# Minibinder substitutions against an Acetobacteraceae nucleotidyl transferase domain

The target is a polymerase nucleotidyl transferase domain-containing protein from Acetobacteraceae. Its site for this 81-residue minibinder spans a helix, the loop leading into it, and a nearby strand followed by a short helical segment.

Target sequence: MQTSVSHLLSAVALEKLPALCRAHRVRRLDVFGSAVTDTFDDVRSDIDLLVDFEDLPLAGQADLYFGLHDALRALFGRNVDLLTERSIENPYLRRSIEATRQPLYASP

Starting binder: KFYKRTVLRMLTEYILDKMVKNGKISEKTAKKIRAEYDKLIEEKVDEDTVVDDDLKNSVRSKADNGDYEGALDELLDVINN

The two are predicted to dock like this:
Amino acid sequence: MQTSVSHLLSAVALEKLPALCRAHRVRRLDVFGSAVTDTFDDVRSDIDLLVDFEDLPLAGQADLYFGLHDALRALFGRNVDLLTERSIENPYLRRSIEATRQPLYASP
Amino acid sequence: KFYKRTVLRMLTEYILDKMVKNGKISEKTAKKIRAEYDKLIEEKVDEDTVVDDDLKNSVRSKADNGDYEGALDELLDVINN
């Protein structure tokens, strides 16, 4: 059975997601948090996403991050909260995210 | 919206990249400033806090207009509050 998050992400959006991720140098994109749990408010909740970019110089990542955020918001038709792997430094927060994360995209 | 830590780090990079590109500081100096801001963000900003687009828009506007000191000062104000 697909999770509740797959009901919120249209088949068209999921079809377009790999090309969007490749265009922004994304290695992996996961959904986590309330979108994965049974408490998600379909109408108004933001989608929590975790991105891992390809190994790139830090100088280029700000533009990719902001561009990806805009593109994901447009693709999914709702607000997203975009977290990077690099920004997770608290091991308890990391374990909490790991408990709910589900892959949406992984580069081959 | 944005995770506050993530957007603060990305905005710091945005400003520093412009300052290096425009010859205002060296890459070595930029690395030192980045490390200082990263430490402050880790010390003062909760990992699960989110903010709207206002911070991004305000800081990028200052940096795009060449007000790098004002942009960095705004980040420090947000980190401390």
């Amino acid at each position: 059975m697909q999770t509740s998050v797959s009901h919120l992400l249209s088949a068209v959006a999921l079809e377009k997601l790999p090309a969007l991720c490749r265009a922004h140098r994304v290695r992996r994109l996961d959904v986590f948090g309330s979108a994965v749990t049974d408490t998600f408010d379909d109408v108004r909740s933001d989608i929590d996403l975790l991105v891992d970019f390809e190994d790139l110089p830090l100088a280029g990542q700000a533009d990719l991050y902001f561009g990806l955020h805009d593109a994901l918001r447009a693709l999914f038709g709702r607000n997203v909260d975009l977290l990077t792997e690099r920004s997770i430094e608290n091991p308890y927060l990391r374990r909490s995210i790991e408990a709910t994360r589900q892959p949406l995209y992984a580069s081959p | 919206k944005f995770y506050k830590r993530t957007v603060l780090r990305m905005l710091t990079e945005y400003i520093l990249d412009k300052m290096v590109k425009n010859g205002k500081i060296s890459e070595k100096t930029a690395k030192k400033i980045r490390a200082e801001y990263d430490k402050l963000i880790e010390e003062k900003v909760d990992e699960d806090t989110v903010v709207d687009d206002d911070l991004k828009n305000s800081v990028r506007s200052k940096a795009d207009n060449g007000d790098y000191e004002g942009a960095l000062d705004e980040l420090l104000d947000v980190i401390n509050n």

All structures and binding outcomes here were predicted by computation, and none was measured. Each variant was made from, and compared with, the reference: the best design up to that point, initially the starting binder.

## Helix 1 at the target's helical face

Introducing L11I/D38T into the binder decreased its predicted affinity for the target. Leu11, in the binder's helix 1, had rested against target Phe66, while Asp38 in helix 2 had no consistent contact. The variant could not be placed reliably on the target. Position 11 was the likelier cause, but the pair did not separate the two effects.

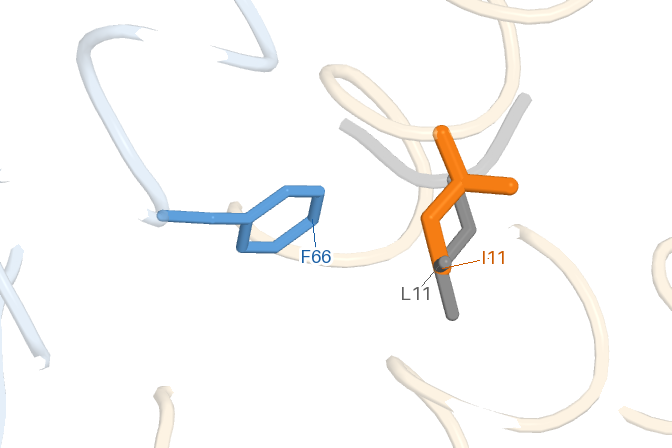
L11I beside target Phe66, with the old side chain in gray, the new one in orange and the target in blue. Only one of the repeated predictions is pictured each time, with dashes for its possible hydrogen bonds; a bond that most other predictions lack is treated as absent in the text.

When L11S was introduced, the modelled complex was weaker. Serine put a small polar group where leucine had covered the ring of target Phe66, and the binding geometry became uncertain. Lost hydrophobic packing was a plausible reason.

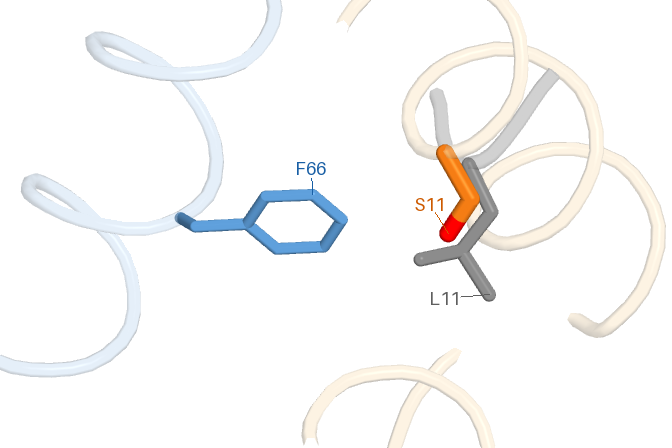
L11S beside target Phe66.

After L11A, the predicted affinity was lower, again without a dependable docked arrangement. Alanine is nonpolar and favors helices, so these properties alone seemed insufficient. The position probably needed leucine's reach and shape to meet target Phe66.

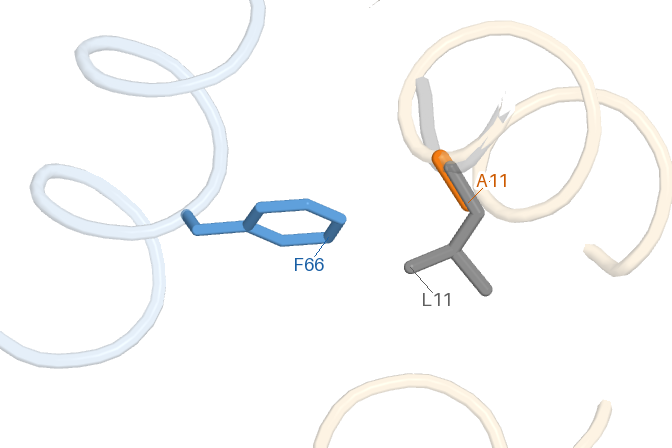
L11A beside target Phe66.

## The polar flanks of helix 1

Of the reference and the R9M variant, the better predicted binder was the variant. Binder Arg9 had formed a salt bridge with target Glu89, whereas Met9 lay against Ser87. Elsewhere, binder Glu13 paired with target Arg86, Tyr14 reached target Ala62, and Glu42 touched target Glu89. Removing a positive charge near Arg86 may have helped the helix settle. R9M was carried forward.

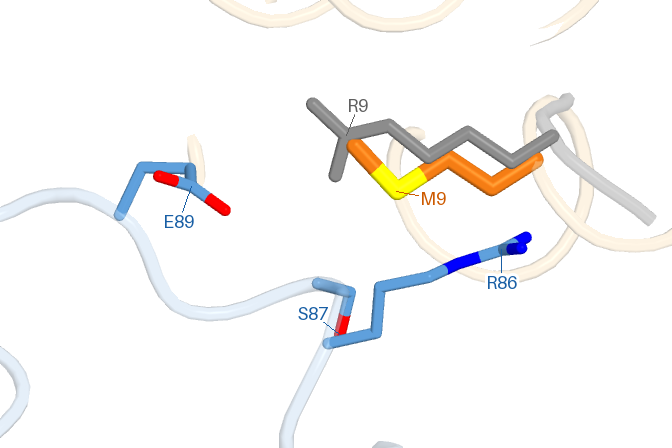
R9M with target Arg86, Ser87 and Glu89.

The modelled interaction between the target and the R5P variant was essentially unaffected. Binder Arg5 had only grazed target Ser87 and Glu89, and proline made no lasting contact. Binder Lys1 lost its backbone hydrogen bond to target His69, and Phe2 left target Tyr65 and Phe66. Proline is often tolerated at the start of a helix, which may have applied here. The reference was retained.

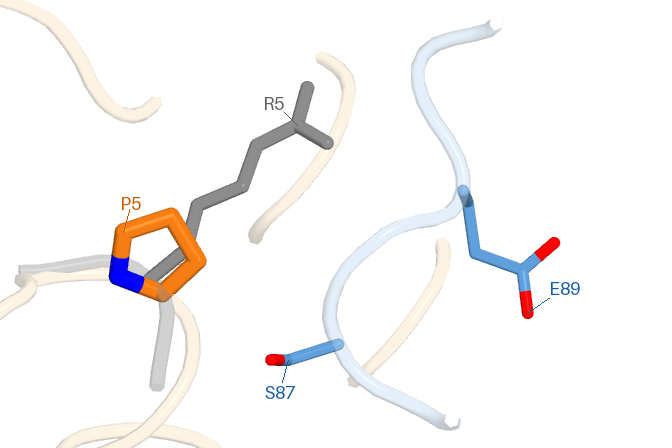
R5P with target Ser87 and Glu89.

D17R, when placed in the reference, shifted predicted binding unfavorably. Asp17 in helix 1 had touched target Ala59 and hydrogen-bonded to the backbone of target Gly60. Arginine kept the Ala59 contact, moved the hydrogen bond to that residue's backbone and added a salt bridge with target Asp63. Despite the new charge pair, a long side chain apparently suited this loop less well.

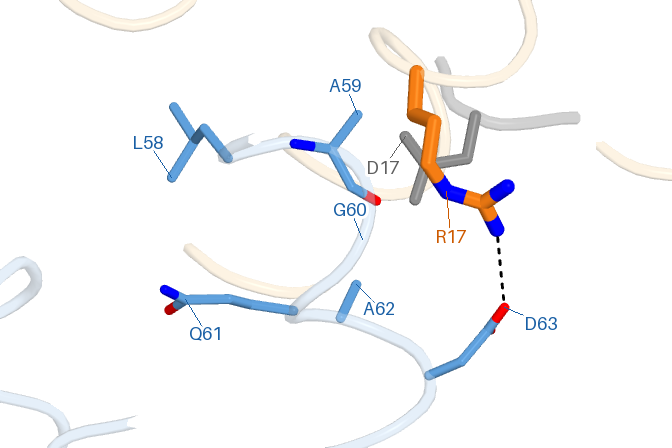
D17R with the target segment from Leu58 to Asp63.

## The aromatic patch and its rim

Introducing M10I/E27D sharply decreased the predicted affinity and left the binder without a well-defined position on the target. Met10 in helix 1 had spanned target Ala62, Tyr65 and Phe66, while Glu27 in helix 2 had no regular target contact. Shorter, beta-branched isoleucine may have been unable to follow that surface, although E27D could also have contributed.

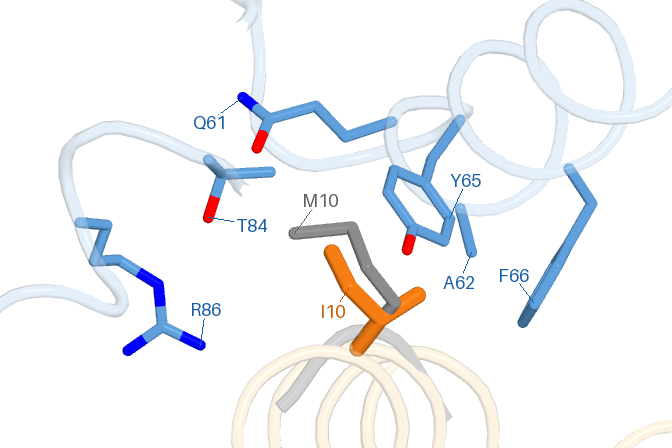
M10I with target residues including Ala62, Tyr65 and Phe66.

When V7I was introduced, the modelled complex was about as tight as before. Val7 in helix 1 had packed against target Phe66, but isoleucine only brushed it and Tyr65. Binder Phe2 moved from those rings to target Leu93, Thr6 packed against target Ser87, and Lys1 released target His69. The extra carbon brought no net advantage, so valine stayed.

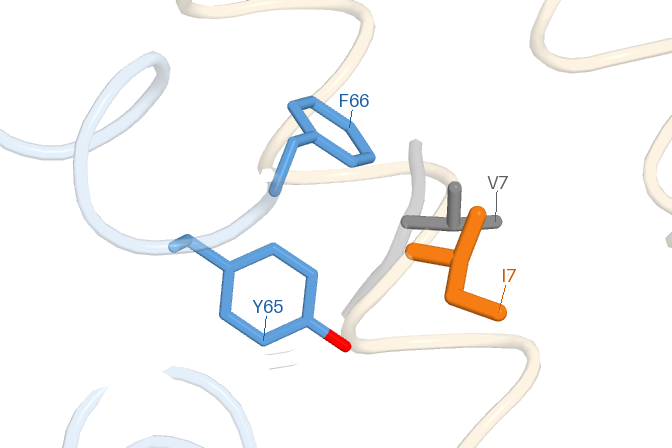
V7I with target Tyr65 and Phe66.

After R60M, the predicted affinity was higher. Both arginine and methionine at this helix 3 position contacted target Phe66, but methionine did so without bringing a charge to a hydrophobic patch, a plausible advantage. Binder Lys56 also gained a salt bridge with target Asp70. Lys1, Phe2 and Thr6 rearranged as they had with V7I, so that movement alone was unlikely to explain the gain. This variant became the reference.

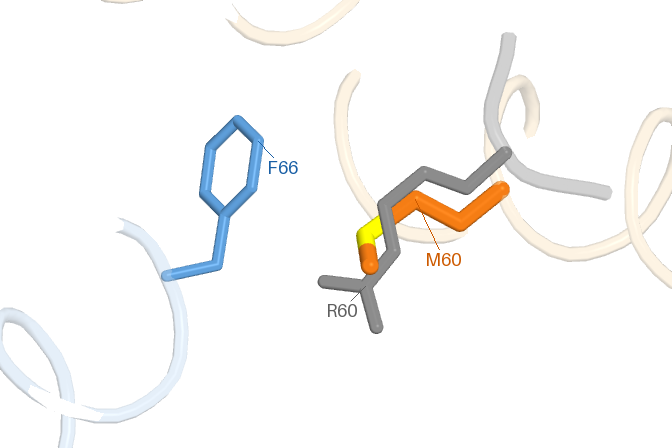
R60M beside target Phe66.

Between the reference and the D17M variant, the predictions favored the reference by a wide margin. Methionine touched target Ala59, as aspartate had. The binder's N-terminus returned to its earlier contacts, and the Thr6 packing on target Ser87 and the Lys56 bridge to target Asp70 disappeared. The local contact did not explain the drop, though both Arg and Met at 17 suggested a preference for a short, polar residue.

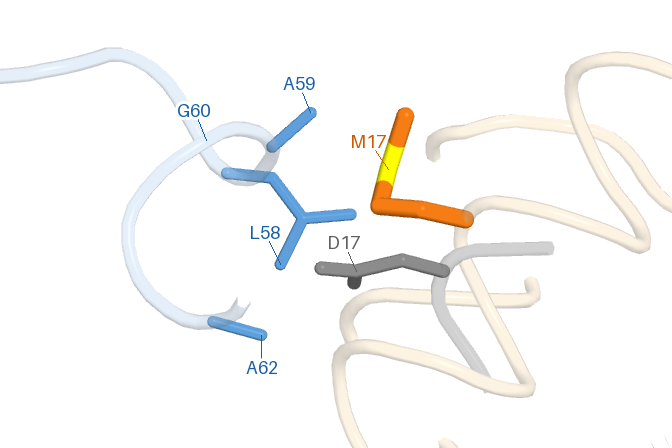
D17M with target Leu58, Ala59, Gly60 and Ala62.

## The N-terminal loop and helices 2 and 3

The interaction between the target and the F2E variant was predicted to be largely unchanged. Phe2, in the binder's N-terminal loop, had leaned on target Leu93, and glutamate touched both Leu93 and Leu83. Such tolerance of a charge in place of a ring suggested that this position contributed little. The substitution was not kept.

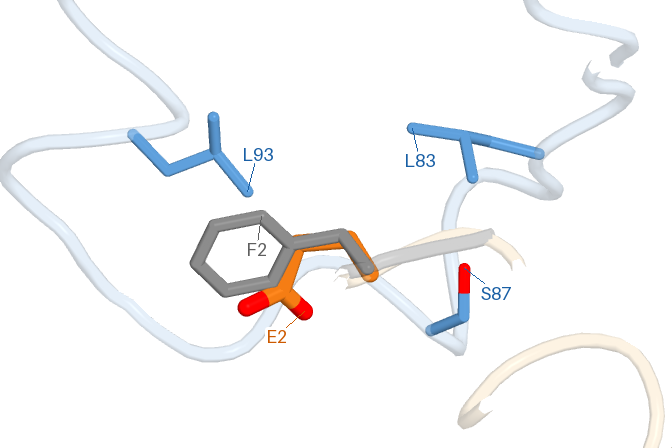
F2E with target Leu83, Ser87 and Leu93.

R34K, when placed in the reference, left predicted binding about where it was. Either side chain in the binder's helix 2 held a positive charge close to target Arg86, so any repulsion presumably persisted. Arg34 remained.

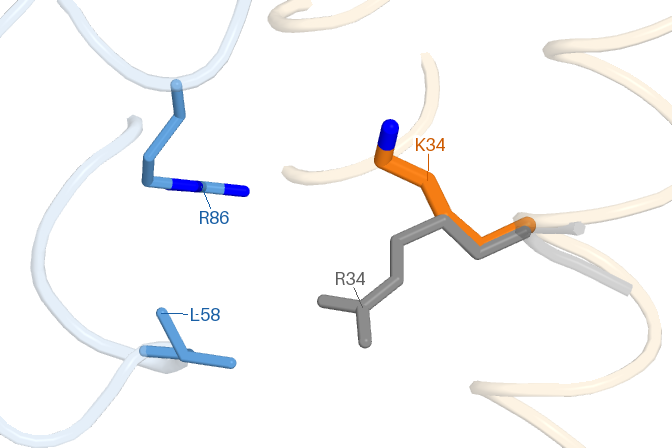
R34K with target Leu58 and Arg86.

Introducing D53W greatly decreased the binder's predicted affinity. Asp53 in helix 3 had formed a salt bridge with target Arg73. Tryptophan lay against Arg73 and His69 instead, and binder Tyr14 lost contact with target Ala62. Added bulk seemed a poor exchange for charge complementarity at this polar edge.

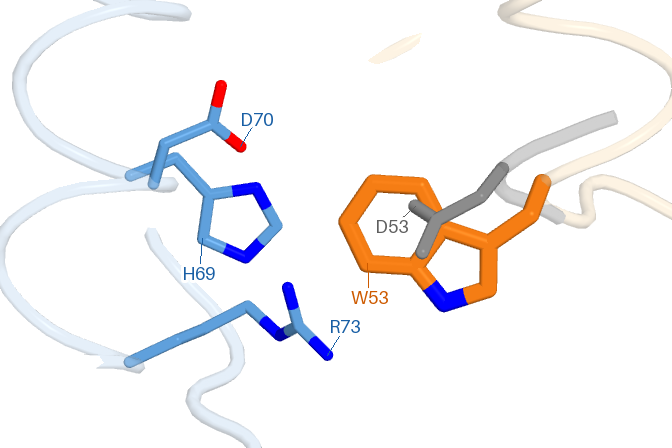
D53W with target His69, Asp70 and Arg73.

When Y3R was introduced, the modelled complex was much weaker. Tyr3 in the binder's N-terminal loop had packed against target His69, Asp81 and Leu82. Arginine formed a salt bridge with Asp81 and touched Leu83, while binder Thr6 lost Leu83 and Lys1 and Phe2 reverted to their earlier contacts. The charge pair probably could not replace a broad ring fitted between the target's helix and strand.

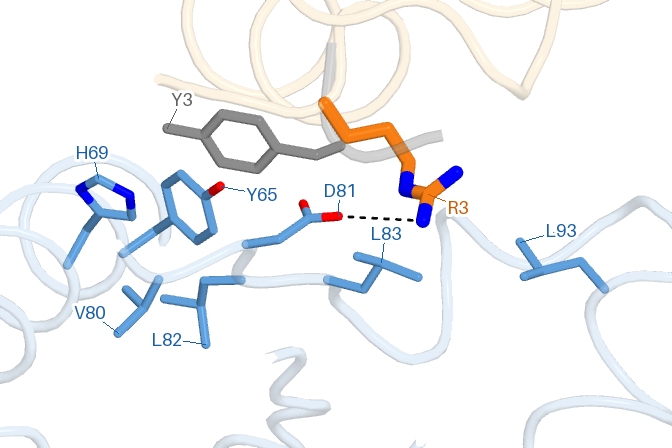
Y3R with target residues including His69, Asp81, Leu82 and Leu83.

## Helix 1 from end to end

After L11Y, the predicted affinity was far lower. Tyrosine still touched target Phe66, but binder Lys56 lost both Phe66 and target Asp70, and the bridge from binder Asp53 to target Arg73 broke. The larger ring may have pushed helix 3 away. Together with the earlier substitutions, this pointed to a space closely matched to leucine.

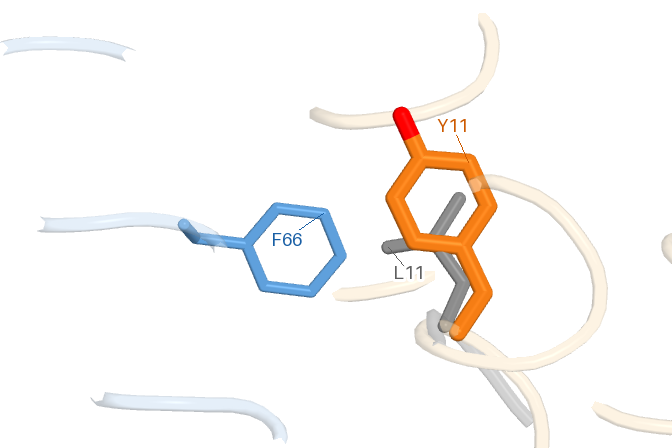
L11Y beside target Phe66.

Of the reference and the T6V variant, neither was clearly the better predicted binder. Binder Thr6 had contacted target Tyr65, Leu83 and Thr84 and hydrogen-bonded to Ser87. Valine, similar in shape but lacking the hydroxyl, kept only Tyr65 and Leu83. Binder Met10 gained target Ala62, while Met60 lost target Phe66. The hydrogen bond appeared dispensable, but threonine was retained.

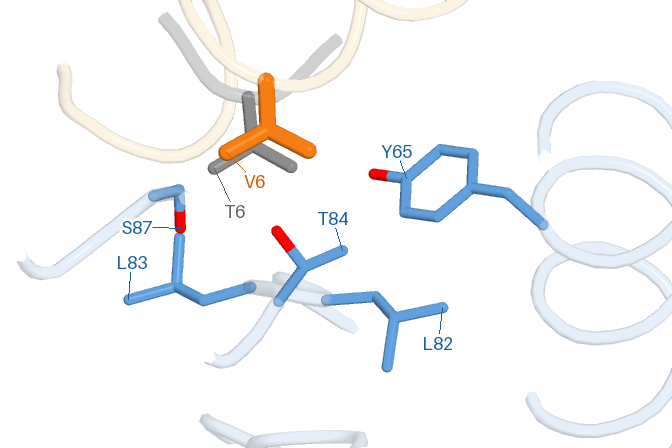
T6V with target residues including Tyr65, Leu83, Thr84 and Ser87.

The predicted interaction with the target suffered in the E13W variant. Binder Glu13 had touched target Ala62 and paired with Arg86, whereas tryptophan lay against Leu58 and Gln61. Binder Thr6 lost its packing on target Leu83 and Ser87, and the N-terminus slipped back to its earlier contacts. The lost salt bridge, the ring's bulk, or both could have been responsible.

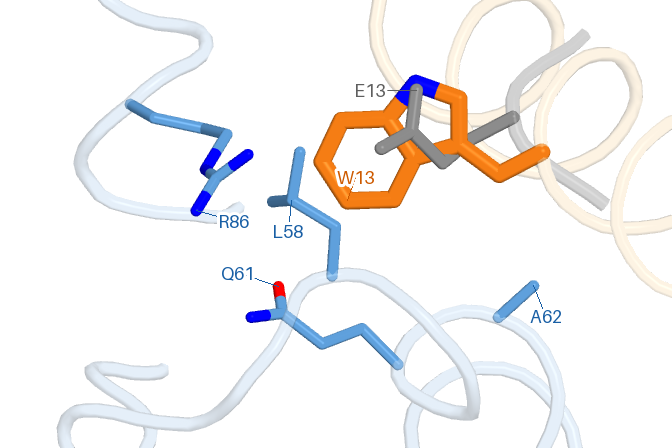
E13W with target Leu58, Gln61, Ala62 and Arg86.

Y3V, when placed in the reference, moved predicted binding in an unfavorable direction. Valine touched target Asp81 and Leu83 but did not reach His69 or Leu82 as tyrosine had, and binder Met60 came off target Phe66. The decline was milder than with arginine, but both results suggested that the ring's shape mattered.

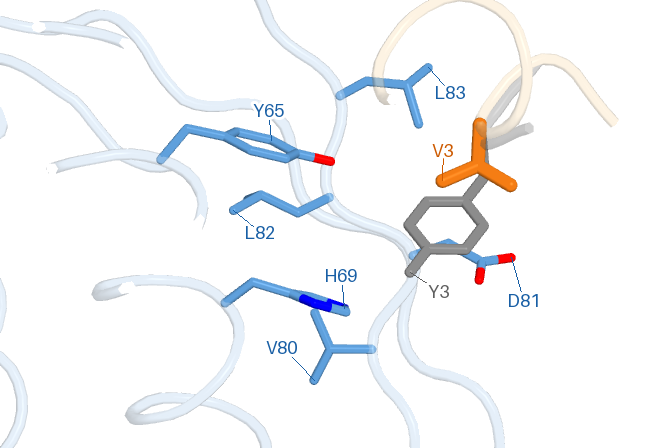
Y3V with target residues including His69, Asp81, Leu82 and Leu83.

Introducing E13Q/K18R increased the predicted affinity. Gln13 gave up glutamate's salt bridge with target Arg86, kept Ala62 and added Leu58. Lys18 had made no persistent contact, whereas Arg18 paired with target Asp63. Binder Val7 packed on target Phe66 and Met10 on Ala62, while Tyr14 left Ala62 and Asp17 came near the like-charged target Asp63.

Neither substitution was tested alone, so the gain belonged to the pair, and both were kept. The Arg86 bridge appeared nonessential, making bulk the likelier problem with E13W.

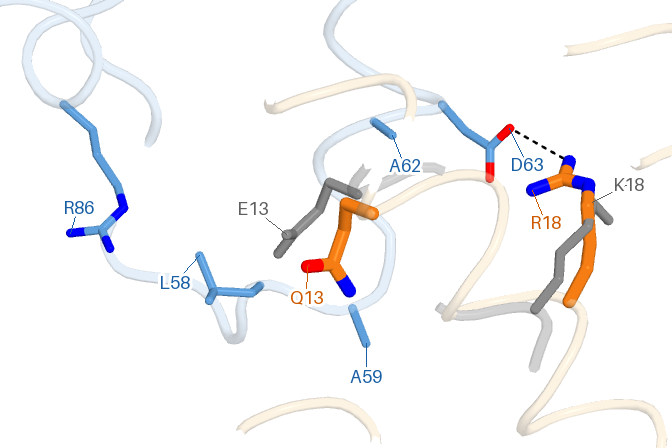
E13Q/K18R with target Leu58, Ala59, Ala62, Asp63 and Arg86.

## The complete interface

The best design overall carried R9M/E13Q/K18R/R60M. It was predicted to bind far better than the starting binder, with a confidently modelled interface.

Final binder: KFYKRTVLMMLTQYILDRMVKNGKISEKTAKKIRAEYDKLIEEKVDEDTVVDDDLKNSVMSKADNGDYEGALDELLDVINN

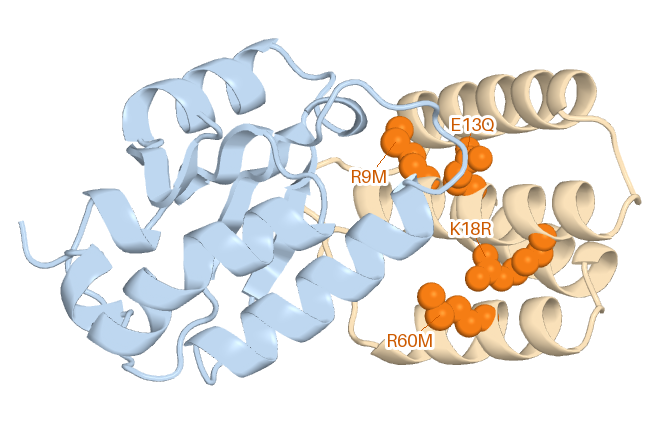
The final complex, with the target in pale blue, the binder in pale orange and side chains that differ from the start as orange spheres.

The predictions favored a close-fitting hydrophobic cover over target Ala62, Tyr65 and Phe66. Binder Val7, Met10, Leu11 and Met60 supplied it, helped by Lys56. Position 11 did best with leucine, and smaller or bulkier residues there fared worse. The case for methionine at 10 rested on its contacts and a double substitution. Along the target's strand, the models preferred tyrosine at binder position 3 and accepted a small beta-branched residue at 6.

Around the rim, they favored Asp53 opposite target Arg73, a short Asp17 against the Ala59–Gly60 loop, and Gln13 together with an Arg18 reaching target Asp63. Methionine was preferred to arginine at binder positions 9 and 60, while the substitutions tried at 2, 5, 7 and 34 made little difference. The predictions argued against tryptophan at 13 or 53, long side chains at 17, and giving up a well-fitted residue merely to gain a salt bridge.